# Nanobody design against HypA

The target was the hydrogenase maturation factor HypA from Caldimicrobium thiodismutans.

Target sequence: MHEYSLFLSLLKTIEEYLKPYEKPKISKVILSIGIYSGVDLEYLDEVIRNFKVGTLLEEAEIIFEREPLRVQCFQCGKIGEPTIQSASCPFCGSFDTKIIGGFDFILRTLEIEDEEGSPN

Starting nanobody, numbered sequentially along the chain: QVQLVESGGGLVQAGGSLRLSCAASGYTDGIDWMGWYRQAPGKERELVAGIRSGVDVIYYADSVKGRFTISRDNAKNTVYLQMNSLKPEDTAVYYCAAARLYSDEPPYWGQGTQVTVSS

Backbone model:
Amino acid sequence: MHEYSLFLSLLKTIEEYLKPYEKPKISKVILSIGIYSGVDLEYLDEVIRNFKVGTLLEEAEIIFEREPLRVQCFQCGKIGEPTIQSASCPFCGSFDTKIIGGFDFILRTLEIEDEEGSPN
Amino acid sequence: QVQLVESGGGLVQAGGSLRLSCAASGYTDGIDWMGWYRQAPGKERELVAGIRSGVDVIYYADSVKGRFTISRDNAKNTVYLQMNSLKPEDTAVYYCAAARLYSDEPPYWGQGTQVTVSS
Repeated sequence: MHEYSLFLSLLKTIEEYLKPYEKPKISKVILSIGIYSGVDLEYLDEVIRNFKVGTLLEEAEIIFEREPLRVQCFQCGKIGEPTIQSASCPFCGSFDTKIIGGFDFILRTLEIEDEEGSPN
Repeated sequence: QVQLVESGGGLVQAGGSLRLSCAASGYTDGIDWMGWYRQAPGKERELVAGIRSGVDVIYYADSVKGRFTISRDNAKNTVYLQMNSLKPEDTAVYYCAAARLYSDEPPYWGQGTQVTVSS
């Protein structure tokens, strides 16, 4: 089950980022979901709600942000959403572009309640 | 050395909003934490909000949760504090701070910007 595996991987990733903190409390998690990531957002939301009990995420608010396909143009330097049929620059039409968004599932933000790990 | 320049402070009516900015310049390599402190007259300086690079690991003091939002622009080495629903109790000098969390180097401080919230 792909979304359950994503949830377990998310927990592991969060634990790694929070290792410097002793018993951190997470109030919010923001996930970036690329439109071509292959992630079923509605099912992932259901998996998280059902399986977060007893984890670091039990009381956290989980926010999902859709990320559209985005390209960086090497001809004109602008960033934009390409046409569906090609990864061409929407501003100048160049095919000299790099896909920089829309394909990934990314942990973007962790909001914590503890100031532990802040500079002295 | 790193220099921090705050802007955006001022006088505002209760319930109003302000946006603070802090631009870091100089030798900024390795700066991986930035934050806002405040100090009201007769009180100790307190951490209001902090943000860590990589995954944005964000902290807010309880007194500002839901009203203040910290964000960053890594390309400009700039951190912002959006302050909404301001209260007279938020009146303070607001200081930007920046740090390399995994070094022995002390944090860098800005000069501060005054925020005054009238009732």

All structures and effects on binding described here were computed, not observed in experiments.

Variant 1. V55T, in the binder's CDR2, was predicted to be damaging. V55 had rested against target Y17, on a helix, and L107, T109 and L110, on a strand. With threonine, the binder could not be placed reliably. The two side chains are similar in size, so the likely cost was a hydroxyl in a largely nonpolar site. The starting design remained the current lead.

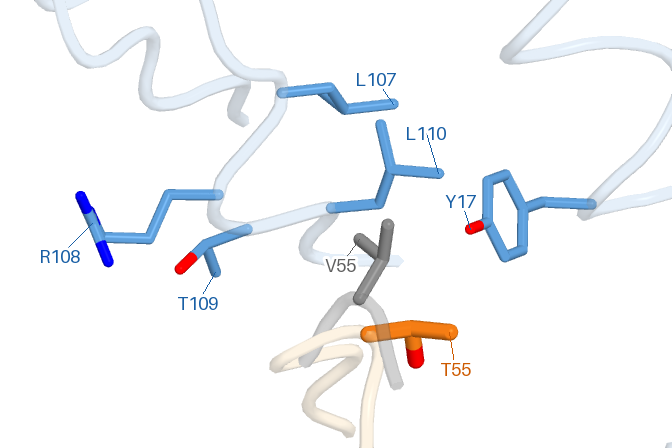
V55T overlaid on the earlier pose near target Y17 and L107 to L110, with the old side chain gray, the new one orange and the target blue. Dashes in these pictures mark polar contacts in a single prediction; the discussion ignores those that don't recur across predictions.

Variant 2. With D32N+R52L, predicted affinity fell. Binder D32, in CDR1, had made no consistent target contact, while R52, in CDR2, had only grazed target Y17, P20 and Y21. The pair removed two charges and left no dependable pose. Neither change could be blamed from this variant alone, and both were dropped.

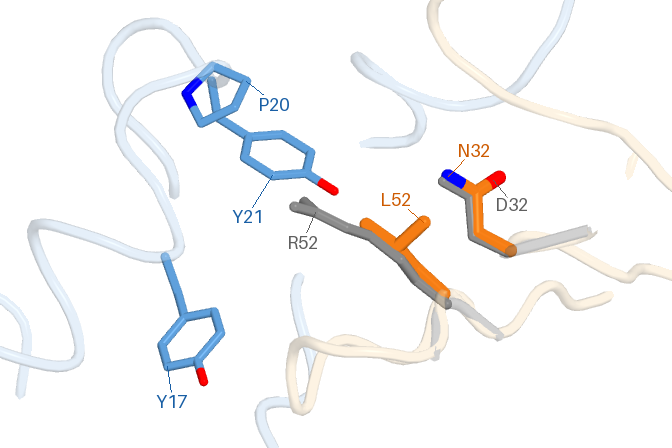
D32N+R52L overlaid on the earlier pose, with target Y17, P20 and Y21.

Variant 3. Y102F, in CDR3, reduced predicted binding and was not kept. The binder's tyrosine had just brushed target P20, yet without its hydroxyl the complex could not be modelled with confidence. So faint a contact did not explain the loss.

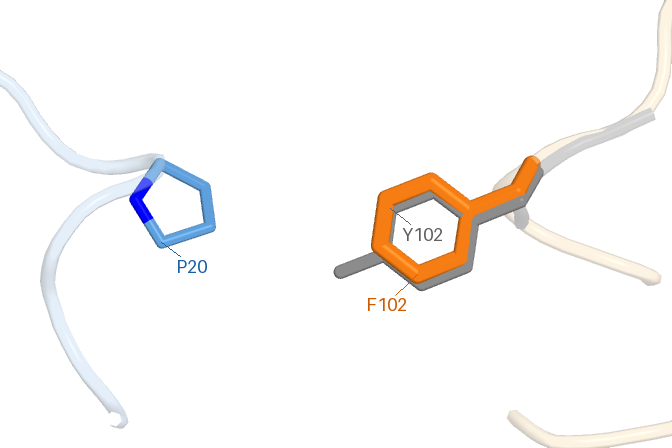
Y102F overlaid on the earlier pose beside target P20.

Variant 4. Predicted binding was weaker with V57M, which was discarded. Binder V57, in CDR2, had sat against target Y21 and I112, between a loop and the strand. Methionine gave no reliable pose. It is also hydrophobic, so its greater length and flexibility were the more plausible problem.

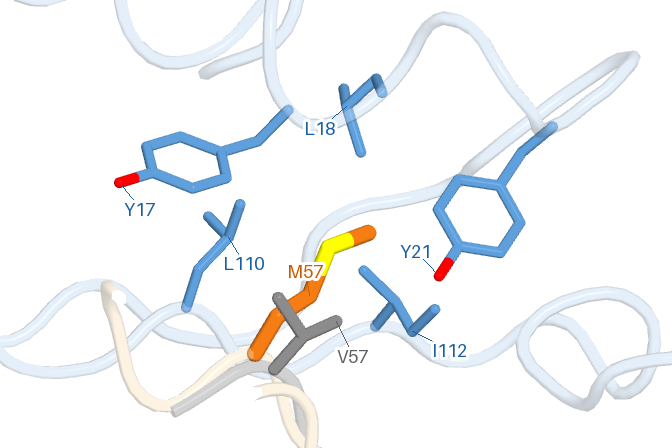
V57M among target Y17, L18, Y21, L110 and I112.

Variant 5. D56G, in CDR2, lowered predicted affinity. Binder D56 had formed backbone hydrogen bonds with target R108 and L110 and leaned against T109. Glycine can make the same bonds, but the binder's placement became uncertain, perhaps because a more flexible backbone held the pairing less well. The current lead stood.

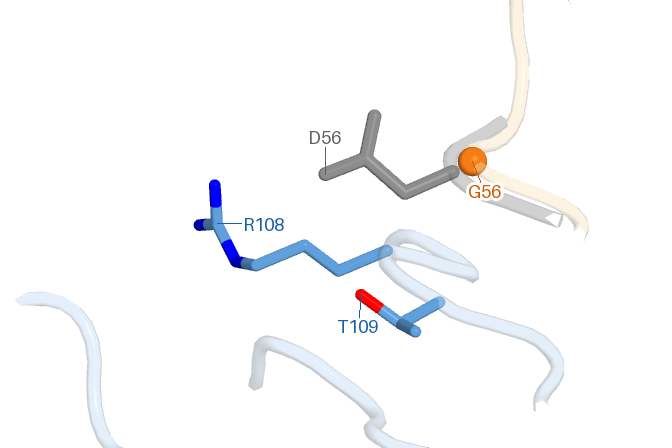
D56G beside target R108 and T109.

Variant 6. D32N alone was predicted to be advantageous and became the current lead. Neither aspartate nor asparagine touched the target consistently, and a salt bridge between binder K65 and target E113 disappeared, so the contacts did not account for the gain. Removing a negative charge may have helped against an acidic target. The result also implicated R52L in the loss seen in variant 2.

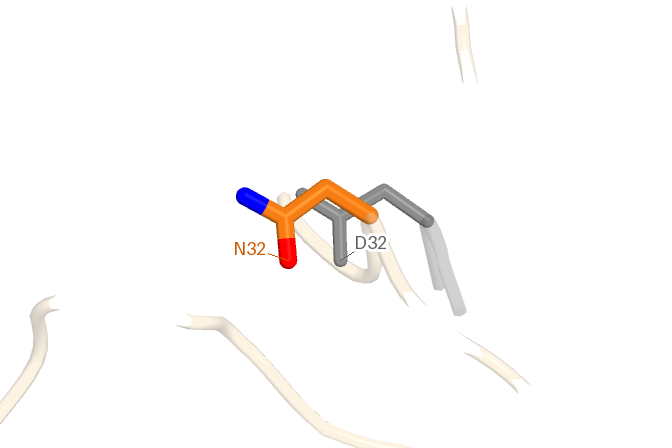
D32N, with no target residue close enough to be drawn.

Variant 7. D56Y weakened predicted binding and was set aside. The binder's tyrosine kept both backbone hydrogen bonds to target R108 and L110, so the contacts revealed no cause. With the glycine result, this suggested that the side chain still mattered, possibly because an acidic group suited the neighborhood of target R108.

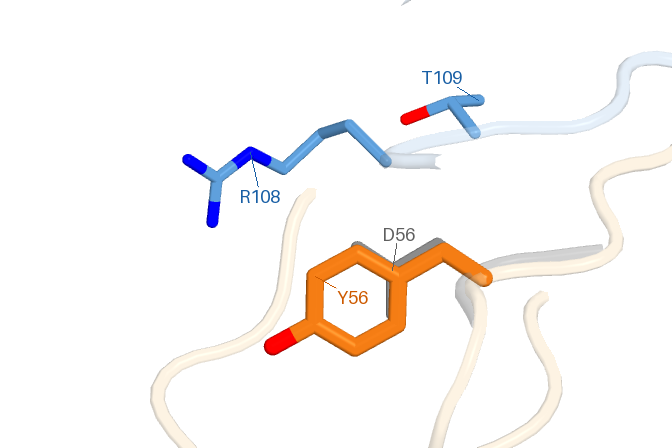
D56Y beside target R108 and T109.

Variant 8. Predicted affinity fell sharply with W33V+Y102F. In the current lead, binder W33, in CDR1, lay against S118 and P119 in the target's C-terminal tail, and Y102 lay against target P20. The variant had no trustworthy pose. Valine gave up a broad ring of the kind that stacks well on proline, but its effect could not be separated from that of Y102F. Neither change was kept.

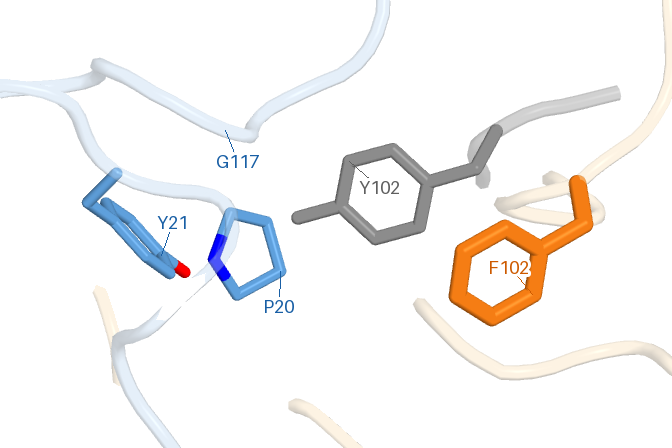
Y102F overlaid on the earlier pose near target P20, Y21 and G117.

Variant 9. D56E was predicted to be tolerated, with binding about unchanged. Glutamate preserved the backbone bonds to target R108 and L110 and added a hydrogen bond and close contact with T109, while binder framework residue L47 lost touch with target E115. Of the replacements at 56, only this one kept the negative charge, consistent with a preference for an acid. The current lead retained D56.

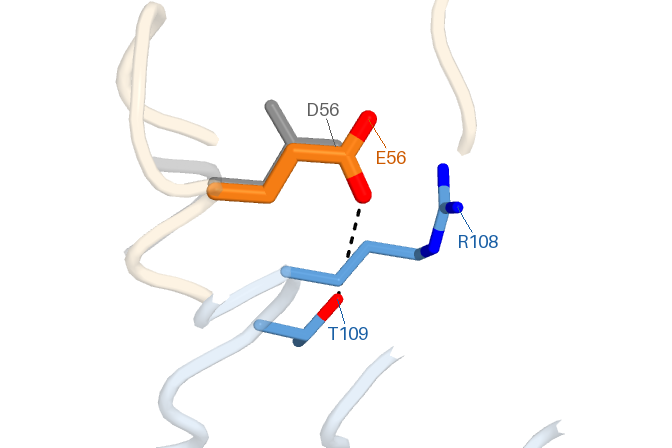
D56E beside target R108 and T109.

Variant 10. V57L+P107N was predicted to be severely damaging and was dropped. Binder V57 had nestled against target L110 and I112, and binder P107, in CDR3, against target P119. No credible pose remained. Leucine may have crowded the site, as suspected for methionine, or losing proline may have loosened CDR3; the pairing left this unresolved.

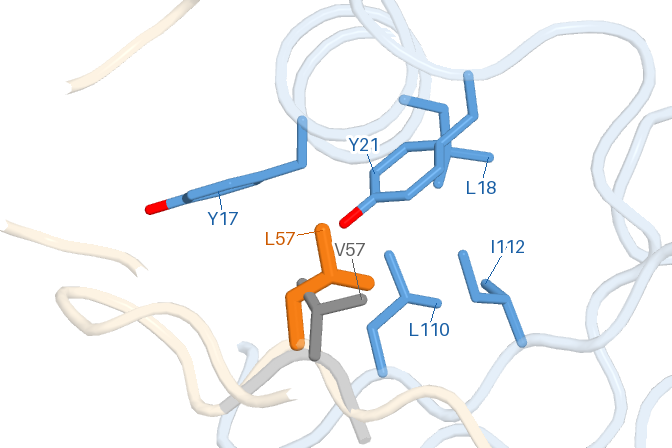
V57L among target Y17, L18, Y21, L110 and I112.

Variant 11. With Y59R+A99S, predicted binding was much weaker. Binder Y59, in CDR2, had lain along target E113, D114 and E115, and A99, in CDR3, had touched target P119. Arginine might seem a natural partner for that acidic stretch, but the variant could not be positioned with confidence. Losing the ring, making position 99 polar, or both could have been responsible. The current lead was unchanged.

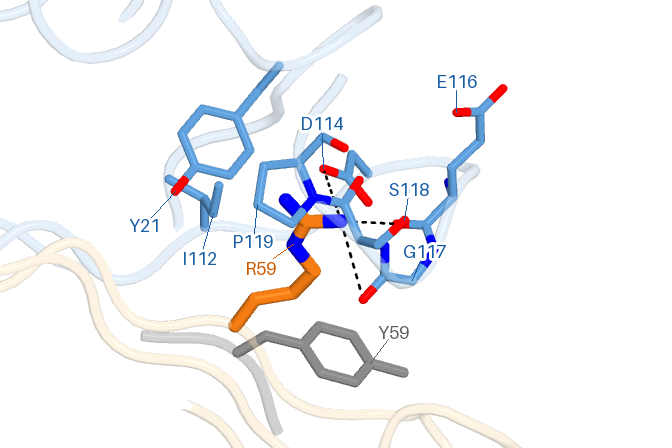
Y59R near target Y21, I112, D114 and E116 to P119.

Variant 12. Y102F, now made alone on the D32N design, greatly reduced predicted binding and was rejected. Binder Y102 had rested against target P20, and phenylalanine again left the pose unresolved. The hydroxyl appeared to matter, although no hydrogen bond to the target explained why. This change was enough for a loss like that in variant 8, leaving the effect of W33V unknown.

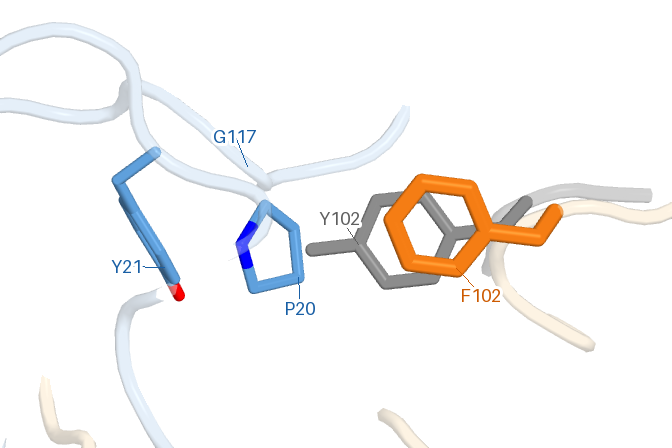
Y102F overlaid on the earlier pose near target P20, Y21 and G117.

Variant 13. Predicted affinity rose with R52L+A99K, and both changes entered the current lead. Binder R52 had hydrogen-bonded to the backbone of target Y17, whereas L52 lay against target Y21. A99 had simply touched target P119, whereas K99 hydrogen-bonded to its backbone. Elsewhere, binder V57 gained contact with target Y21, binder L47 shifted from target E115 to G117 and S118, and binder Y59 left target E113 and E115. This design differed from variant 2 only by A99K, so lysine appeared to make the difference when L52 was present, perhaps by holding the tail and restoring a positive charge. Whether L52 itself helped was not established.

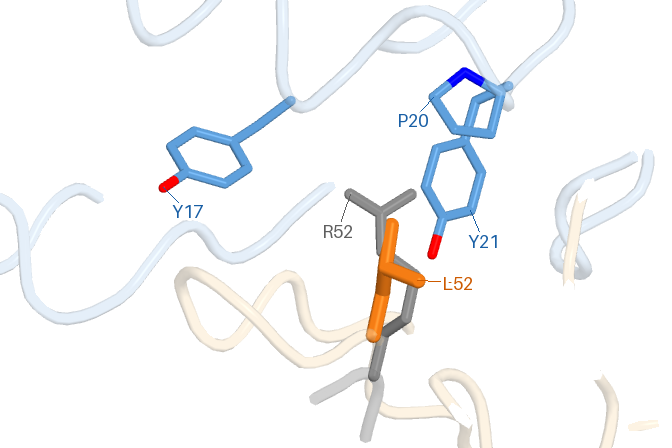
R52L beside target Y17, P20 and Y21.

Variant 14. V55Y+Y59H caused a large fall in predicted affinity and was not adopted. Binder V55 had fitted against target Y17 and L107 to L110, while Y59 touched target D114 and G117. The variant yielded no reliable arrangement. Tyrosine was plausibly too bulky for the site at 55, though histidine may have contributed.

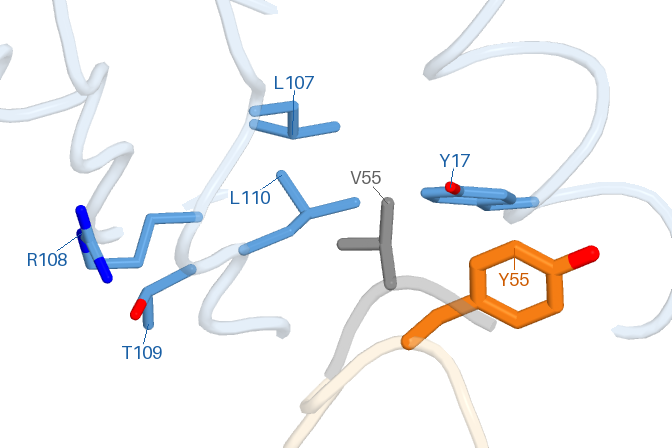
V55Y near target Y17 and L107 to L110.

Variant 15. Predicted binding was improved by I58L, in CDR2, which joined the current lead. Both binder residues made backbone hydrogen bonds with target L110 and I112. Leucine also touched target T109, a contact that isoleucine had made in the starting design but had since lost. Branching one carbon farther from the backbone may have let leucine reach across without disturbing the strand pairing.

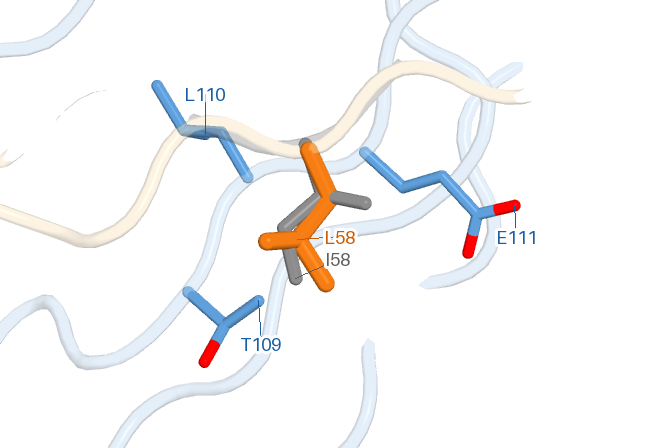
I58L beside target T109, L110 and E111.

Variant 16. Y59F+Y102L was predicted to be strongly damaging and was discarded. Binder Y59 had touched target G117, and Y102 had only skimmed target K19, P20 and N120. The binder now took a different pose, with F59 against target P20 and L102 against target S9, L10, T13, F105, I106 and L107. These new hydrophobic contacts reflected a displaced binder and brought no net benefit. Both tyrosines had been replaced, so the loss could not be assigned to one.

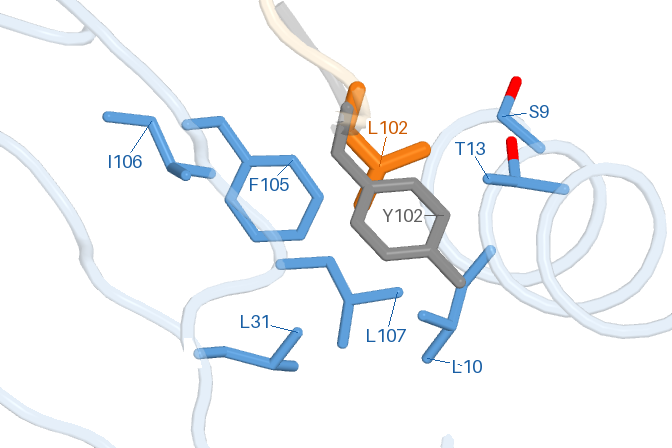
Y102L near target S9, L10, T13, L31 and F105 to L107, with the old binder overlaid on the new pose.

Variant 17. Predicted binding was reduced with V55I+Y59H, so the current lead stood. Like valine, binder I55 touched target Y17 and L107, but it exchanged T109 for L110. At binder position 59, contact with target G117 gave way to contacts with I112, E113 and D114, including a hydrogen bond to the D114 backbone. Binder L101 also reached target N120. These additions did not explain the decline. Since variant 14 shared Y59H and fared much worse, isoleucine seemed less disruptive than tyrosine at 55, although I58L had been added in between.

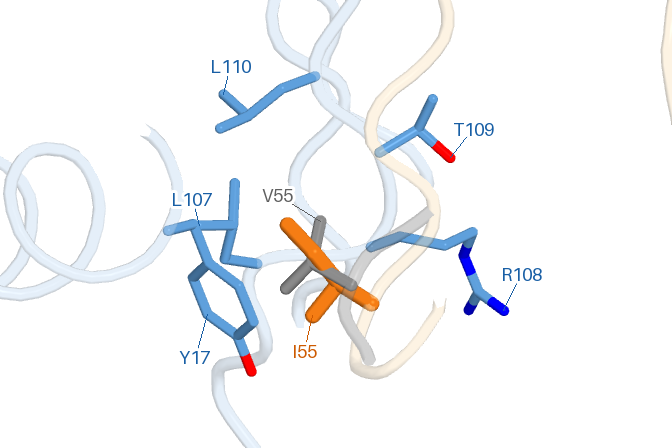
V55I near target Y17 and L107 to L110.

Variant 18. With V57W, predicted affinity fell steeply, and the change was dropped. Binder V57 had been tucked among target Y21, L110 and I112, and tryptophan left no convincing pose. As with methionine and possibly leucine, the likeliest reading was that this hydrophobic site had little room beyond a valine.

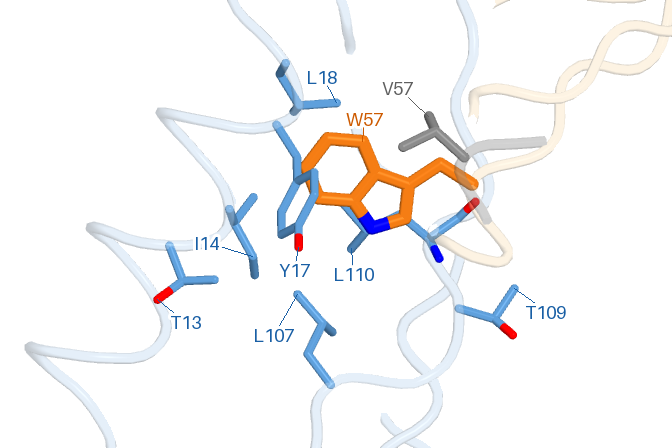
V57W overlaid on the earlier pose near target T13, I14, Y17, L18, L107, T109 and L110.

Variant 19. L58F made predicted binding far weaker and was not retained. Binder L58 had touched target T109 while its backbone paired with target L110 and I112. With phenylalanine, the binder could no longer be placed dependably. Isoleucine and leucine had both fitted, so a larger, rigid ring may have disturbed the pairing.

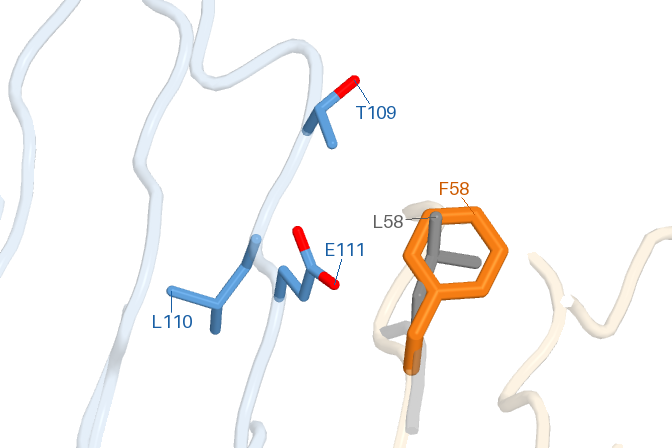
L58F beside target T109, L110 and E111.

The best design overall was variant 15, carrying D32N+R52L+I58L+A99K. Its predicted binding was far stronger than that of the starting design, and its interface was modelled with moderate confidence.

Final sequence: QVQLVESGGGLVQAGGSLRLSCAASGYTDGINWMGWYRQAPGKERELVAGILSGVDVLYYADSVKGRFTISRDNAKNTVYLQMNSLKPEDTAVYYCAAKRLYSDEPPYWGQGTQVTVSS

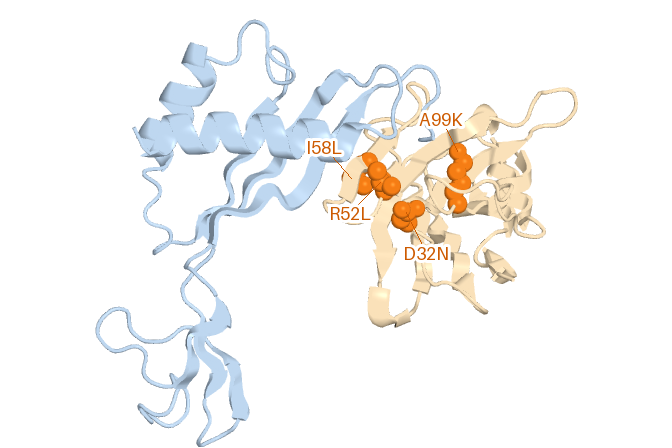
The whole final complex, with the target pale blue, the binder pale orange and the side chains that differ from the start as orange spheres.

The predictions favored a binder whose CDR2 paired with the target's strand, through backbone hydrogen bonds from binder 56 to target L110 and from binder 58 to target L110 and I112. An acidic residue suited 56, and leucine suited 58. Valine did best at binder 55, against target Y17, L107 and T109, and at 57, against target Y21, L110 and I112. Alongside, binder L52 touched target Y21, binder Y60 touched target E111, and binder K65 again formed a salt bridge with target E113.

The target's tail, from G117 to P119, was held by binder W33, L47, Y59, K99 and L101. Lysine was favored at 99 in the company of L52, with hydrogen bonds to target S118 and the P119 backbone. Asparagine at binder 32 and tyrosine at 102 were preferred for reasons the contacts left unclear. Tyrosine was also the safest choice at 59, though it was never changed alone.

The predictions argued against a polar or bulky side chain at binder 55, anything larger than valine at 57, glycine or tyrosine at 56, phenylalanine at 58, and removal of the hydroxyl at 102.